Editing a Minibinder Against an Epoxide Hydrolase

The starting design is a minibinder of 66 residues, an opening loop followed by three helices, set against an epoxide hydrolase from Actinomycetes. Every structure and outcome described here is a computational prediction, and none comes from an assay.

Target sequence: MLDEATRKELALEHCRRMTSGDVDHMLGLYTKDVRFEDPVGSVPMIGHDELRPHFQRAAEAKTVDVAGIPVAAQDGIHVAIPVAVYMNYLPLGPTLTKHGYLDKPTNPFQKRIKFDLTSIFRTGSHGLIEAVWVYWGKSDLSLLDPGEE

Starting binder sequence: MDLLSNFTSEREMGIIVDFFFDIYDTPEDRKELERNAEAFLRNVKDPNSPAAQIARRLLERLRERR

The predicted pose of the binder on its target:
Amino acid sequence: MLDEATRKELALEHCRRMTSGDVDHMLGLYTKDVRFEDPVGSVPMIGHDELRPHFQRAAEAKTVDVAGIPVAAQDGIHVAIPVAVYMNYLPLGPTLTKHGYLDKPTNPFQKRIKFDLTSIFRTGSHGLIEAVWVYWGKSDLSLLDPGEE
Amino acid sequence: MDLLSNFTSEREMGIIVDFFFDIYDTPEDRKELERNAEAFLRNVKDPNSPAAQIARRLLERLRERR
């Protein structure tokens, strides 16, 4: 069990490492058998080998996680955090547009994507994250002009 | 929904470029895409970025049918 302050700090550190683009540093937050479901309802990624390409794509898109205020569960295990996630439309945006989550941008080389999402983390052994649930749907995505925040 | 969450299999640049051609599927859209790709490449700071690689592949594909 981890106290509330430690779990909240872990959620904030997750946002900082995602923003840094350092994939190895990001993977260091997770247990070896971490379960990462993003978005909730999809097939989860299991373990570091499946997560590495996911985080590499996020880094390539210059992802920025703007952390909201984390909220701790009373169970000593879980923490939730609202996050505004920004990334370049490329390389991930075409997949989202193809599947109906985003409109076609006029200039895909200048657009950014915003996700208004919530992440829930389950903490495990040695203060590492053992599961992640990321909540977002079509209504939570938007296309932004360069410099919008 | 499984396709949207499985970004770990989407590193292949060819798949991303194919999606572009599904998305930009009219002559007008493709001409505008060509102009935007060319303009982007003229000013790009990192020629090895994913955006630069995508732009070059799009231009190659757009020019094959000429």

The binder's opening loop touches the target at V43, H54 and H99, among other places. Its first helix lies along the target helix bearing P94 and K98, while its second and third meet target loops containing L90, P91 and the stretch from K104 to F109. Each trial edits the parent sequence, the best design so far, and edits are carried forward only when the variant becomes the new parent. Edited positions always belong to the binder.

Trial 1. For E to D at position 32 and N to H at position 36, the predicted binding verdict is neutral. In helix 2, position 32 gives up a marginal contact with target T106. H36 trades asparagine's hydrogen bond to the T106 backbone for one to target N107, and its ring reaches F109. The exchange appears even, and the parent stays.

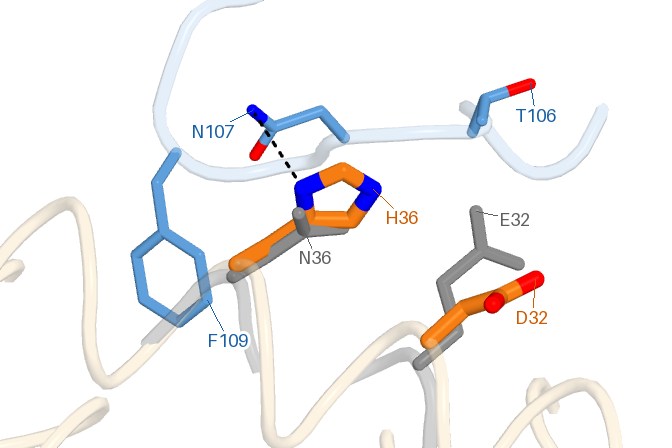
N to H at position 36 and E to D at position 32 beside target T106, N107 and F109, with old side chains gray, new ones orange and target residues blue. In every panel, a dashed line is a polar contact in that particular model; the text goes by what most predictions agree on, which may be fewer bonds.

Trial 2. Relative to the parent sequence, T to L at position 8, D to E at position 29 and N to D at position 36 make the predicted interaction stronger. The pose shifts, and L8 leaves target H54 to graze R57 and E60. The longer E29 keeps the salt bridge to target K104, while D36 hydrogen-bonds to the target's N107 backbone and rests against N107 and F109.

Elsewhere, binder E12 gains a salt bridge to target R57, binder I23 a backbone hydrogen bond to K104, and binder L33 a contact with F109, although binder I16 and D22 lose their packing on P94 and K98. No single edit can take the credit, and all three enter the new parent.

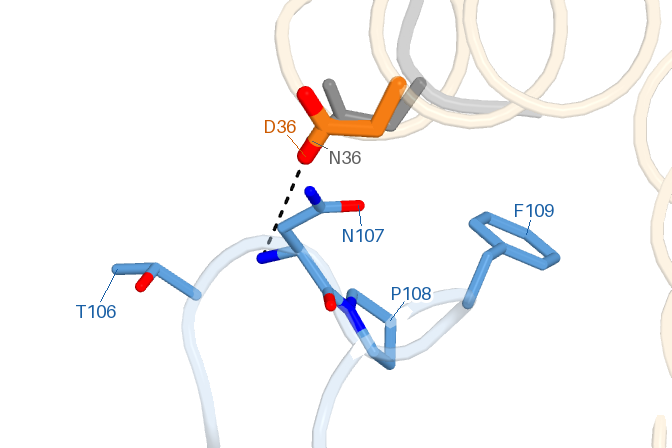
N to D at position 36, with target T106, N107, P108 and F109.

Trial 3. Given F to L at position 40, predicted binding stays level. The phenylalanine in helix 2 touches target F109 and Q110, whereas leucine reaches only F109. Neither the aromatic ring nor the Q110 contact seems essential. The parent is unchanged.

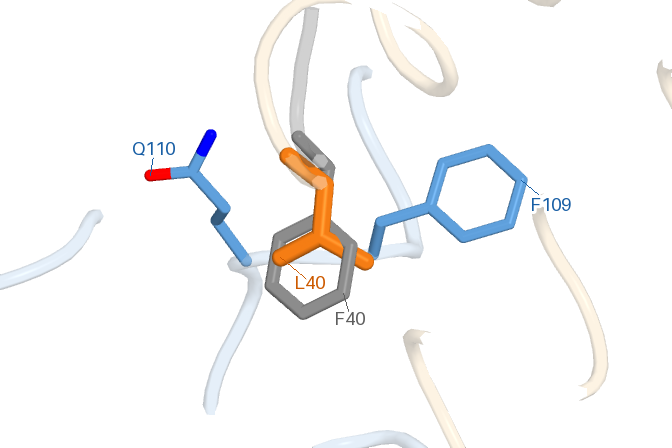
F to L at position 40, with target F109 and Q110.

Trial 4. In silico, E to Q at position 12, I to Q at position 16 and L to W at position 33 should lower affinity sharply. Uncharged Q12 loses the salt bridge to target R57, and polar Q16 loses a light touch on target P91 and P94. W33 adds target L90, P94 and K104 to leucine's partners, P108 and F109, but in a different pose. A bulky residue can evidently gather contacts while the design as a whole suffers.

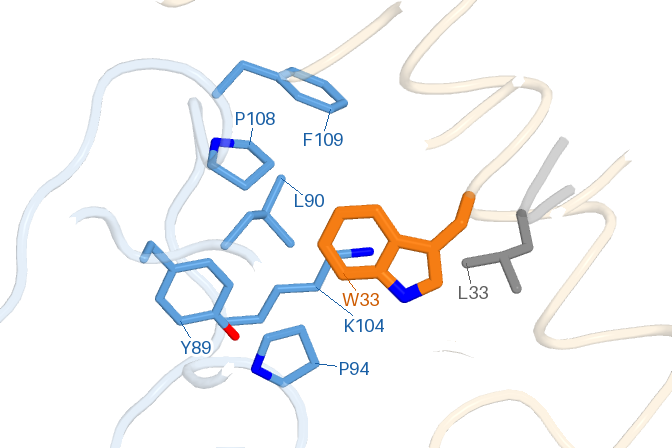
L to W at position 33 in superimposed designs, with target L90, P94, K104, P108 and F109.

Trial 5. For E to D at position 12 and A to Y at position 55, the computed verdict is strongly unfavorable. No reliable pose emerges, so only the old contacts can guide us. Aspartate keeps the charge but may fall short of target R57, and tyrosine may crowd the spot where alanine in helix 3 meets target F109.

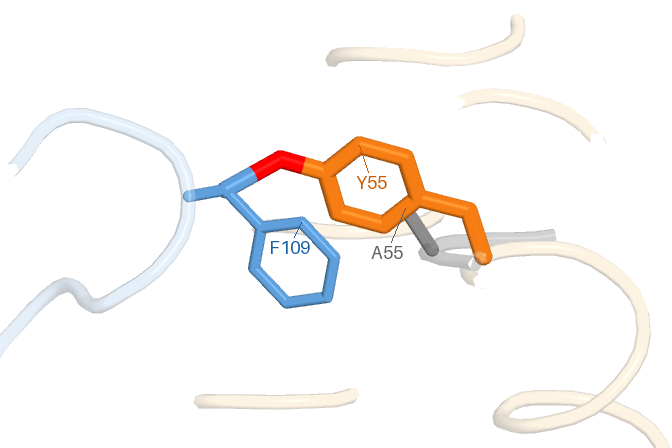
A to Y at position 55, with target F109.

Trial 6. Compared with the parent sequence, I to M at position 16, L to K at position 33 and P to K at position 50 make the predicted interaction far weaker. The binder cannot be placed with confidence. Lysine puts a charge where L33 covers the nonpolar target residues P108 and F109, a plausible penalty. Replacing P50, which rests on target E60, or I16, near the target's P91 and P94, could also contribute.

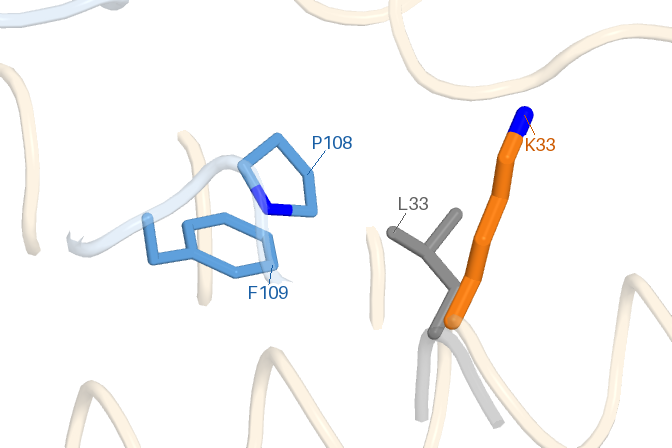
L to K at position 33 in superimposed designs, with target P108 and F109.

Trial 7. With F to N at position 7, D to L at position 36 and F to H at position 40, modelled binding holds steady. Position 7 loses faint contacts with target R57 and E60. L36 still lies against target N107 and F109 without the hydrogen bond, and H40 keeps F109 but not Q110. Binder I16 and D22 regain their packing as L33 loses F109. The hydrogen bond from position 36 looks dispensable, and the parent stays.

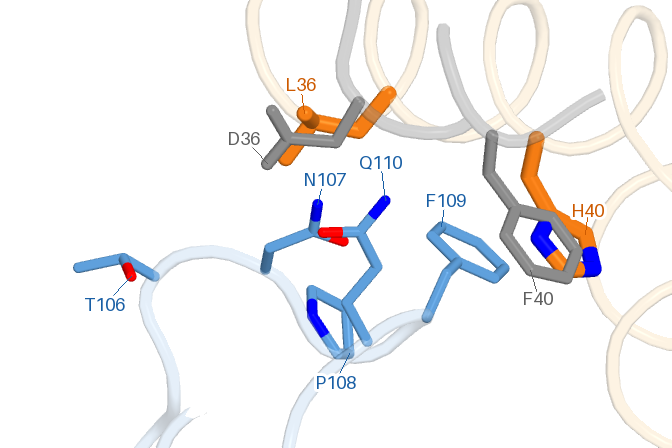
D to L at position 36 and F to H at position 40, with target N107, F109 and Q110.

Trial 8. By computation, F to L at position 20, E to T at position 29 and L to F at position 58 should leave affinity about the same. L20 retains target P94 but loses L90 and P108, T29 cannot form the salt bridge to target K104, and F58 leaves target F109. Binder I23 also loses its hydrogen bond, while I16 settles on target P94. The contacts do not explain why so many losses cost so little. The parent is retained.

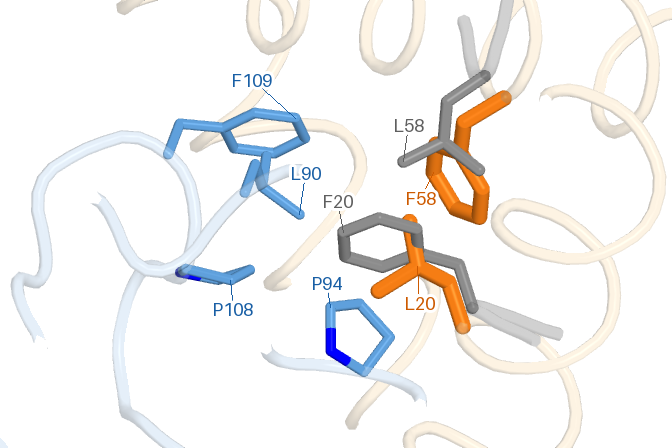
F to L at position 20 and L to F at position 58, with target L90, P94, P108 and F109.

Trial 9. For Y to F at position 24 and A to L at position 37, the predicted verdict is heavily unfavorable, with no dependable pose. In the parent, Y24 sits in the loop after helix 1, against target K104 and P108, and hydrogen-bonds to the P105 backbone. Phenylalanine lacks the hydroxyl that probably makes this bond. Leucine, meanwhile, may not fit where A37 meets target F109. Either change could be responsible.

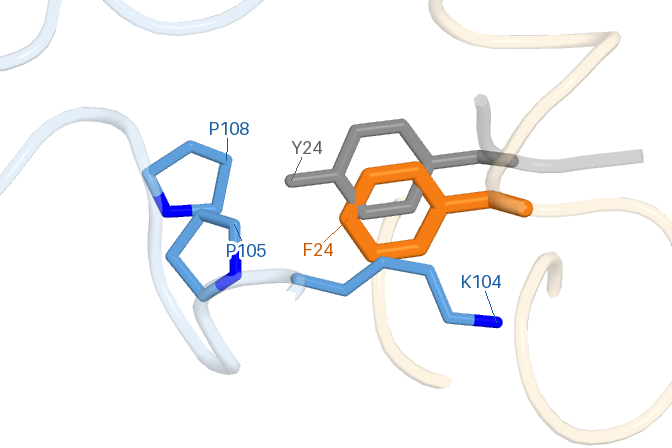
Y to F at position 24, with target K104, P105 and P108.

Trial 10. Against the parent sequence, F to K at position 19, I to V at position 23 and E to I at position 29 make the modelled interaction much weaker, and the pose becomes uncertain. F19 had covered target P94, T95 and K98, so lysine removes a ring and brings like charges together. Valine shortens a side chain that touched target T97 and K104. The K104 salt bridge is also forfeited, though trial 8 suggests that loss is tolerable.

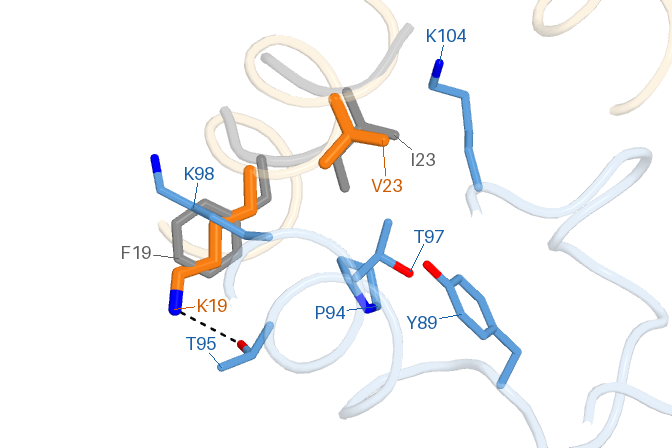
I to V at position 23 and F to K at position 19, with target P94, T95, T97, K98 and K104.

Trial 11. Given F to R at position 7, D to L at position 36 and A to F at position 55, predicted binding drops steeply, leaving no trustworthy pose. Trial 7 tolerated both L36 and the loss of F7. Suspicion therefore falls on the large ring at position 55, beside target F109, although the new arginine might also be repelled by target R57.

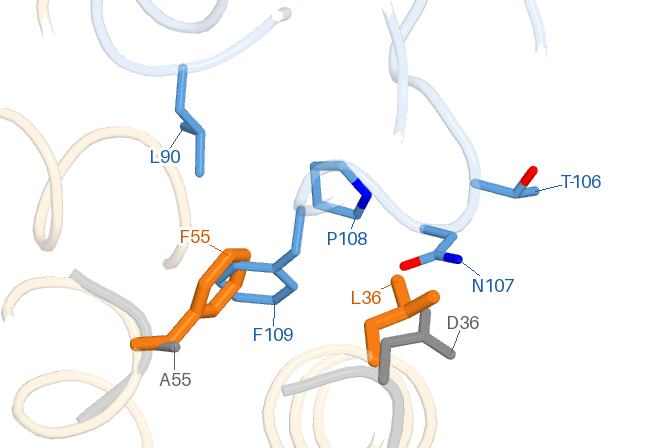
D to L at position 36 and A to F at position 55 in superimposed designs, with target L90, N107 and F109.

Trial 12. In silico, D to G at position 25 and F to H at position 40 should lower affinity. H40 again keeps target F109 and loses Q110, and position 25 has no stable target contact before or after. Glycine may loosen the loop that holds binder Y24, or histidine may carry a cost that other edits masked in trial 7. The contacts cannot decide between these readings.

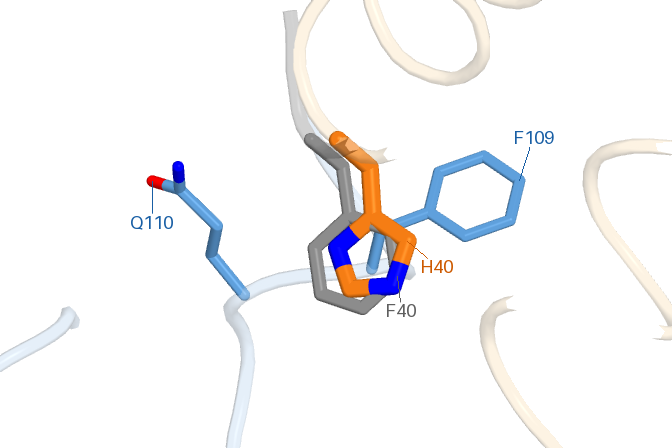
F to H at position 40, with target F109 and Q110.

Trial 13. For F to Q at position 7, the predicted verdict is favorable. Phenylalanine only brushes target R57 and E60, and glutamine makes no lasting contact, so no new interaction accounts for the gain. A polar side chain may simply suit this loop position better than a poorly buried ring. The variant becomes the parent.

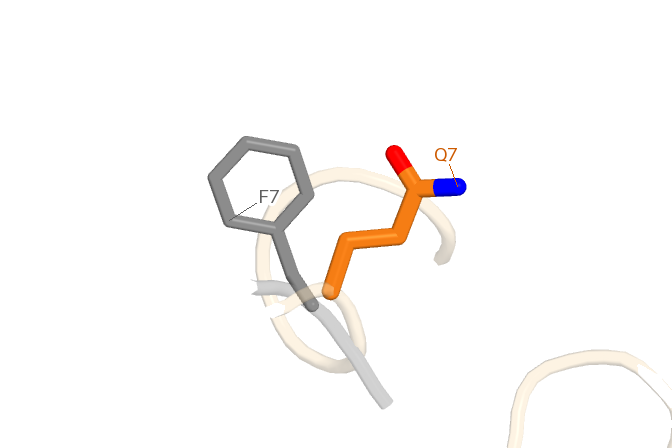
F to Q at position 7, with no target residue close enough to be drawn.

Trial 14. Relative to the parent sequence, N to S at position 6 and L to Y at position 58 make the computed interaction stronger. Where asparagine had no steady partner, S6 lies against target E60 and hydrogen-bonds to it, as suits a hydroxyl near a carboxylate. Y58 gives up target F109, but binder A51 now touches that ring, and binder F20 leaves target L90. The new bond is a plausible cause, though it is not tested alone. Both edits are carried forward.

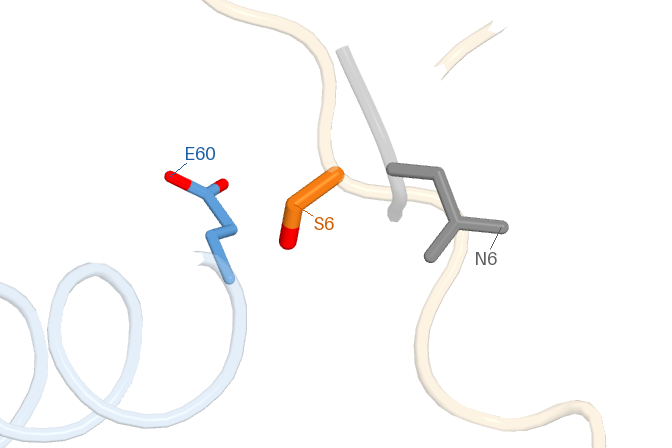
N to S at position 6, with target E60.

Trial 15. With L to I at position 4 and F to M at position 20, expected binding falls sharply, and no convincing pose is found. L4 has no steady target contact in this parent, whereas F20 lies against target P108 and F109, making it the likelier cause. Flexible methionine may fill that space poorly. Since an earlier parent tolerated L20, a strict need for an aromatic ring does not follow.

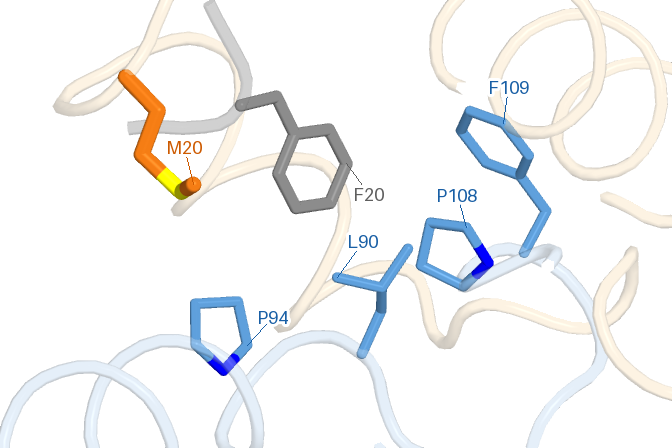
F to M at position 20 in superimposed designs, with target L90, P94, P108 and F109.

Trial 16. By computation, A to L at position 55 should lower affinity greatly. This edit alone leaves the binder without a reliable pose. Alanine's methyl group touches target F109, and there is apparently no room for more, a reading that also fits tyrosine and phenylalanine in trials 5 and 11.

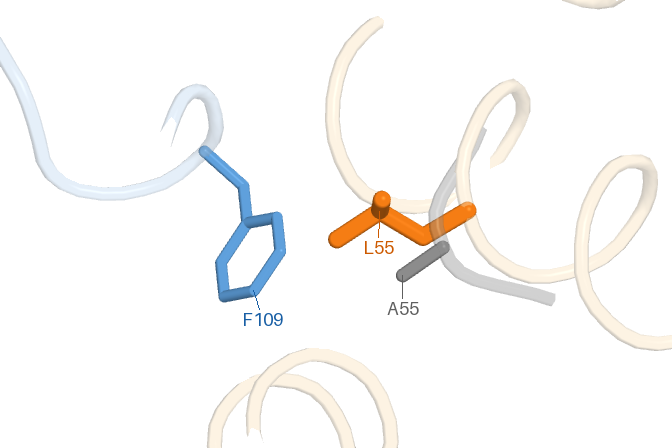
A to L at position 55, with target F109.

Trial 17. For L to M at position 8 and F to A at position 40, the modelled verdict is neutral. Methionine preserves leucine's nonpolar contact with target P91. Even alanine at position 40 still touches target F109, though it loses Q110, and binder I54 now reaches F109 too. Position 40 appears forgiving of size. The parent stays.

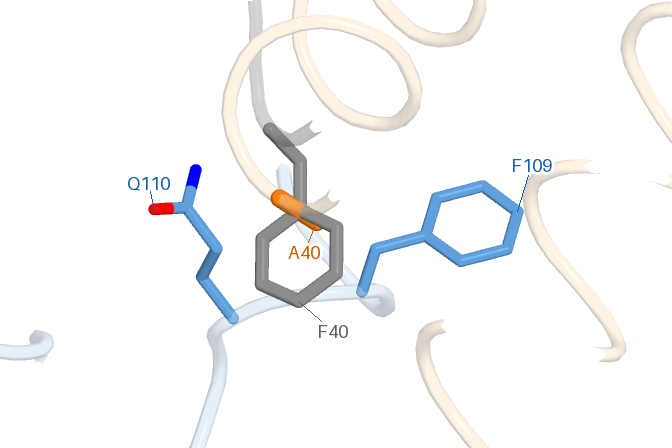
F to A at position 40, with target F109 and Q110.

Trial 18. Compared with the parent sequence, F to M at position 20, D to Y at position 36 and A to W at position 37 make the predicted interaction far weaker. The binder adopts a different pose. M20 moves from target P108 and F109 to P94, Y36 leaves target N107 and hydrogen-bonds to the L90 backbone while still touching F109, and W37 moves from F109 to target P91. The added bulk may keep helix 2 from seating around F109, although M20 is also suspect.

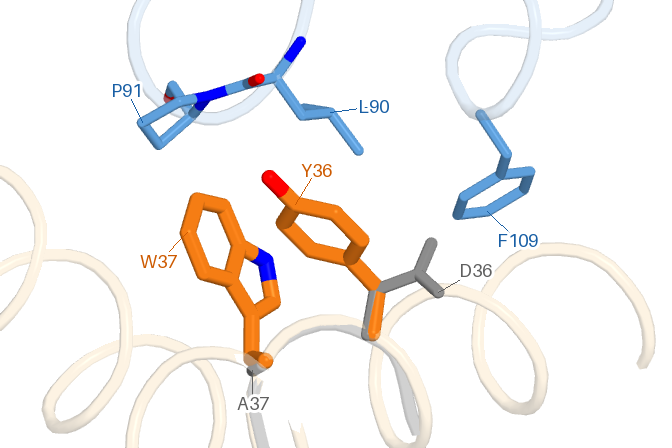
D to Y at position 36 and A to W at position 37 in superimposed designs, with target L90, P91 and F109.

Trial 19. Given E to A at position 12 and A to R at position 51, predicted binding drops steeply. A12 loses the salt bridge to target R57. R51 replaces alanine's packing on target F109 with a hydrogen bond to its backbone and a contact with target N88. The pose shifts, drawing binder F20 toward target L90 and P94, while binder L8 and I16 come away from the target's prolines. Both the lost charge pair and the added bulk are plausible causes.

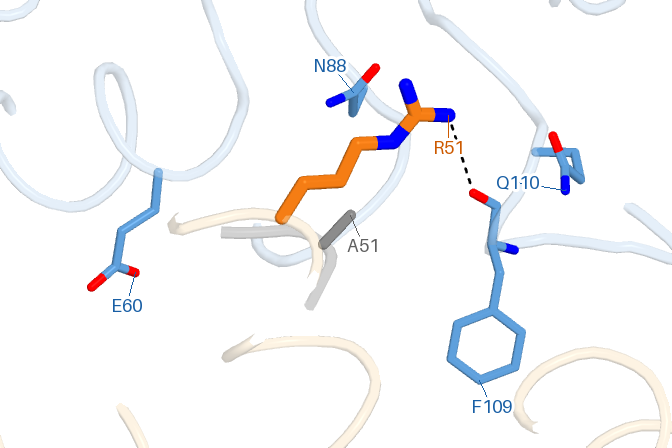
A to R at position 51 in superimposed designs, with target E60, N88, F109 and Q110.

The best design overall is the variant from trial 14, which has a confidently modelled interface and is predicted to bind far better than the start. It carries S6, Q7, L8, E29, D36 and Y58, accumulated in trials 2, 13 and 14.

Final binder sequence: MDLLSSQLSEREMGIIVDFFFDIYDTPEERKELERDAEAFLRNVKDPNSPAAQIARRYLERLRERR

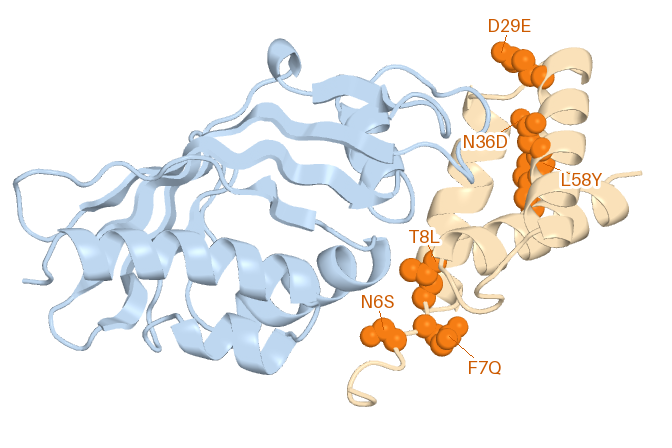
The final complex, with the target pale blue, the binder pale orange and side chains that differ from the start as orange spheres.

The predictions favor a close, largely nonpolar fit around target P108 and F109, made by binder F20 and L33 together with alanines at positions 37, 51 and 55. The case for a small side chain is clearest at position 55, since 37 and 51 are enlarged only alongside other edits. Binder I16 and F19 supply nonpolar cover for target P94 and its neighbors, and I23 and Y24 hold the loop at target K104 and P105.

Among polar contacts, the predictions favor glutamate at binder position 12 opposite target R57, tyrosine at 24 for the P105 backbone, and serine at 6 beside E60, though none is tested alone. A polar residue suits position 7, while positions 29, 36 and 40 allow some variety. They disfavor extra bulk at the alanines beside target F109, lysine in place of binder F19 or L33, tryptophan at 33 and methionine at 20. Apart from position 55, these cautions all rest on combined edits.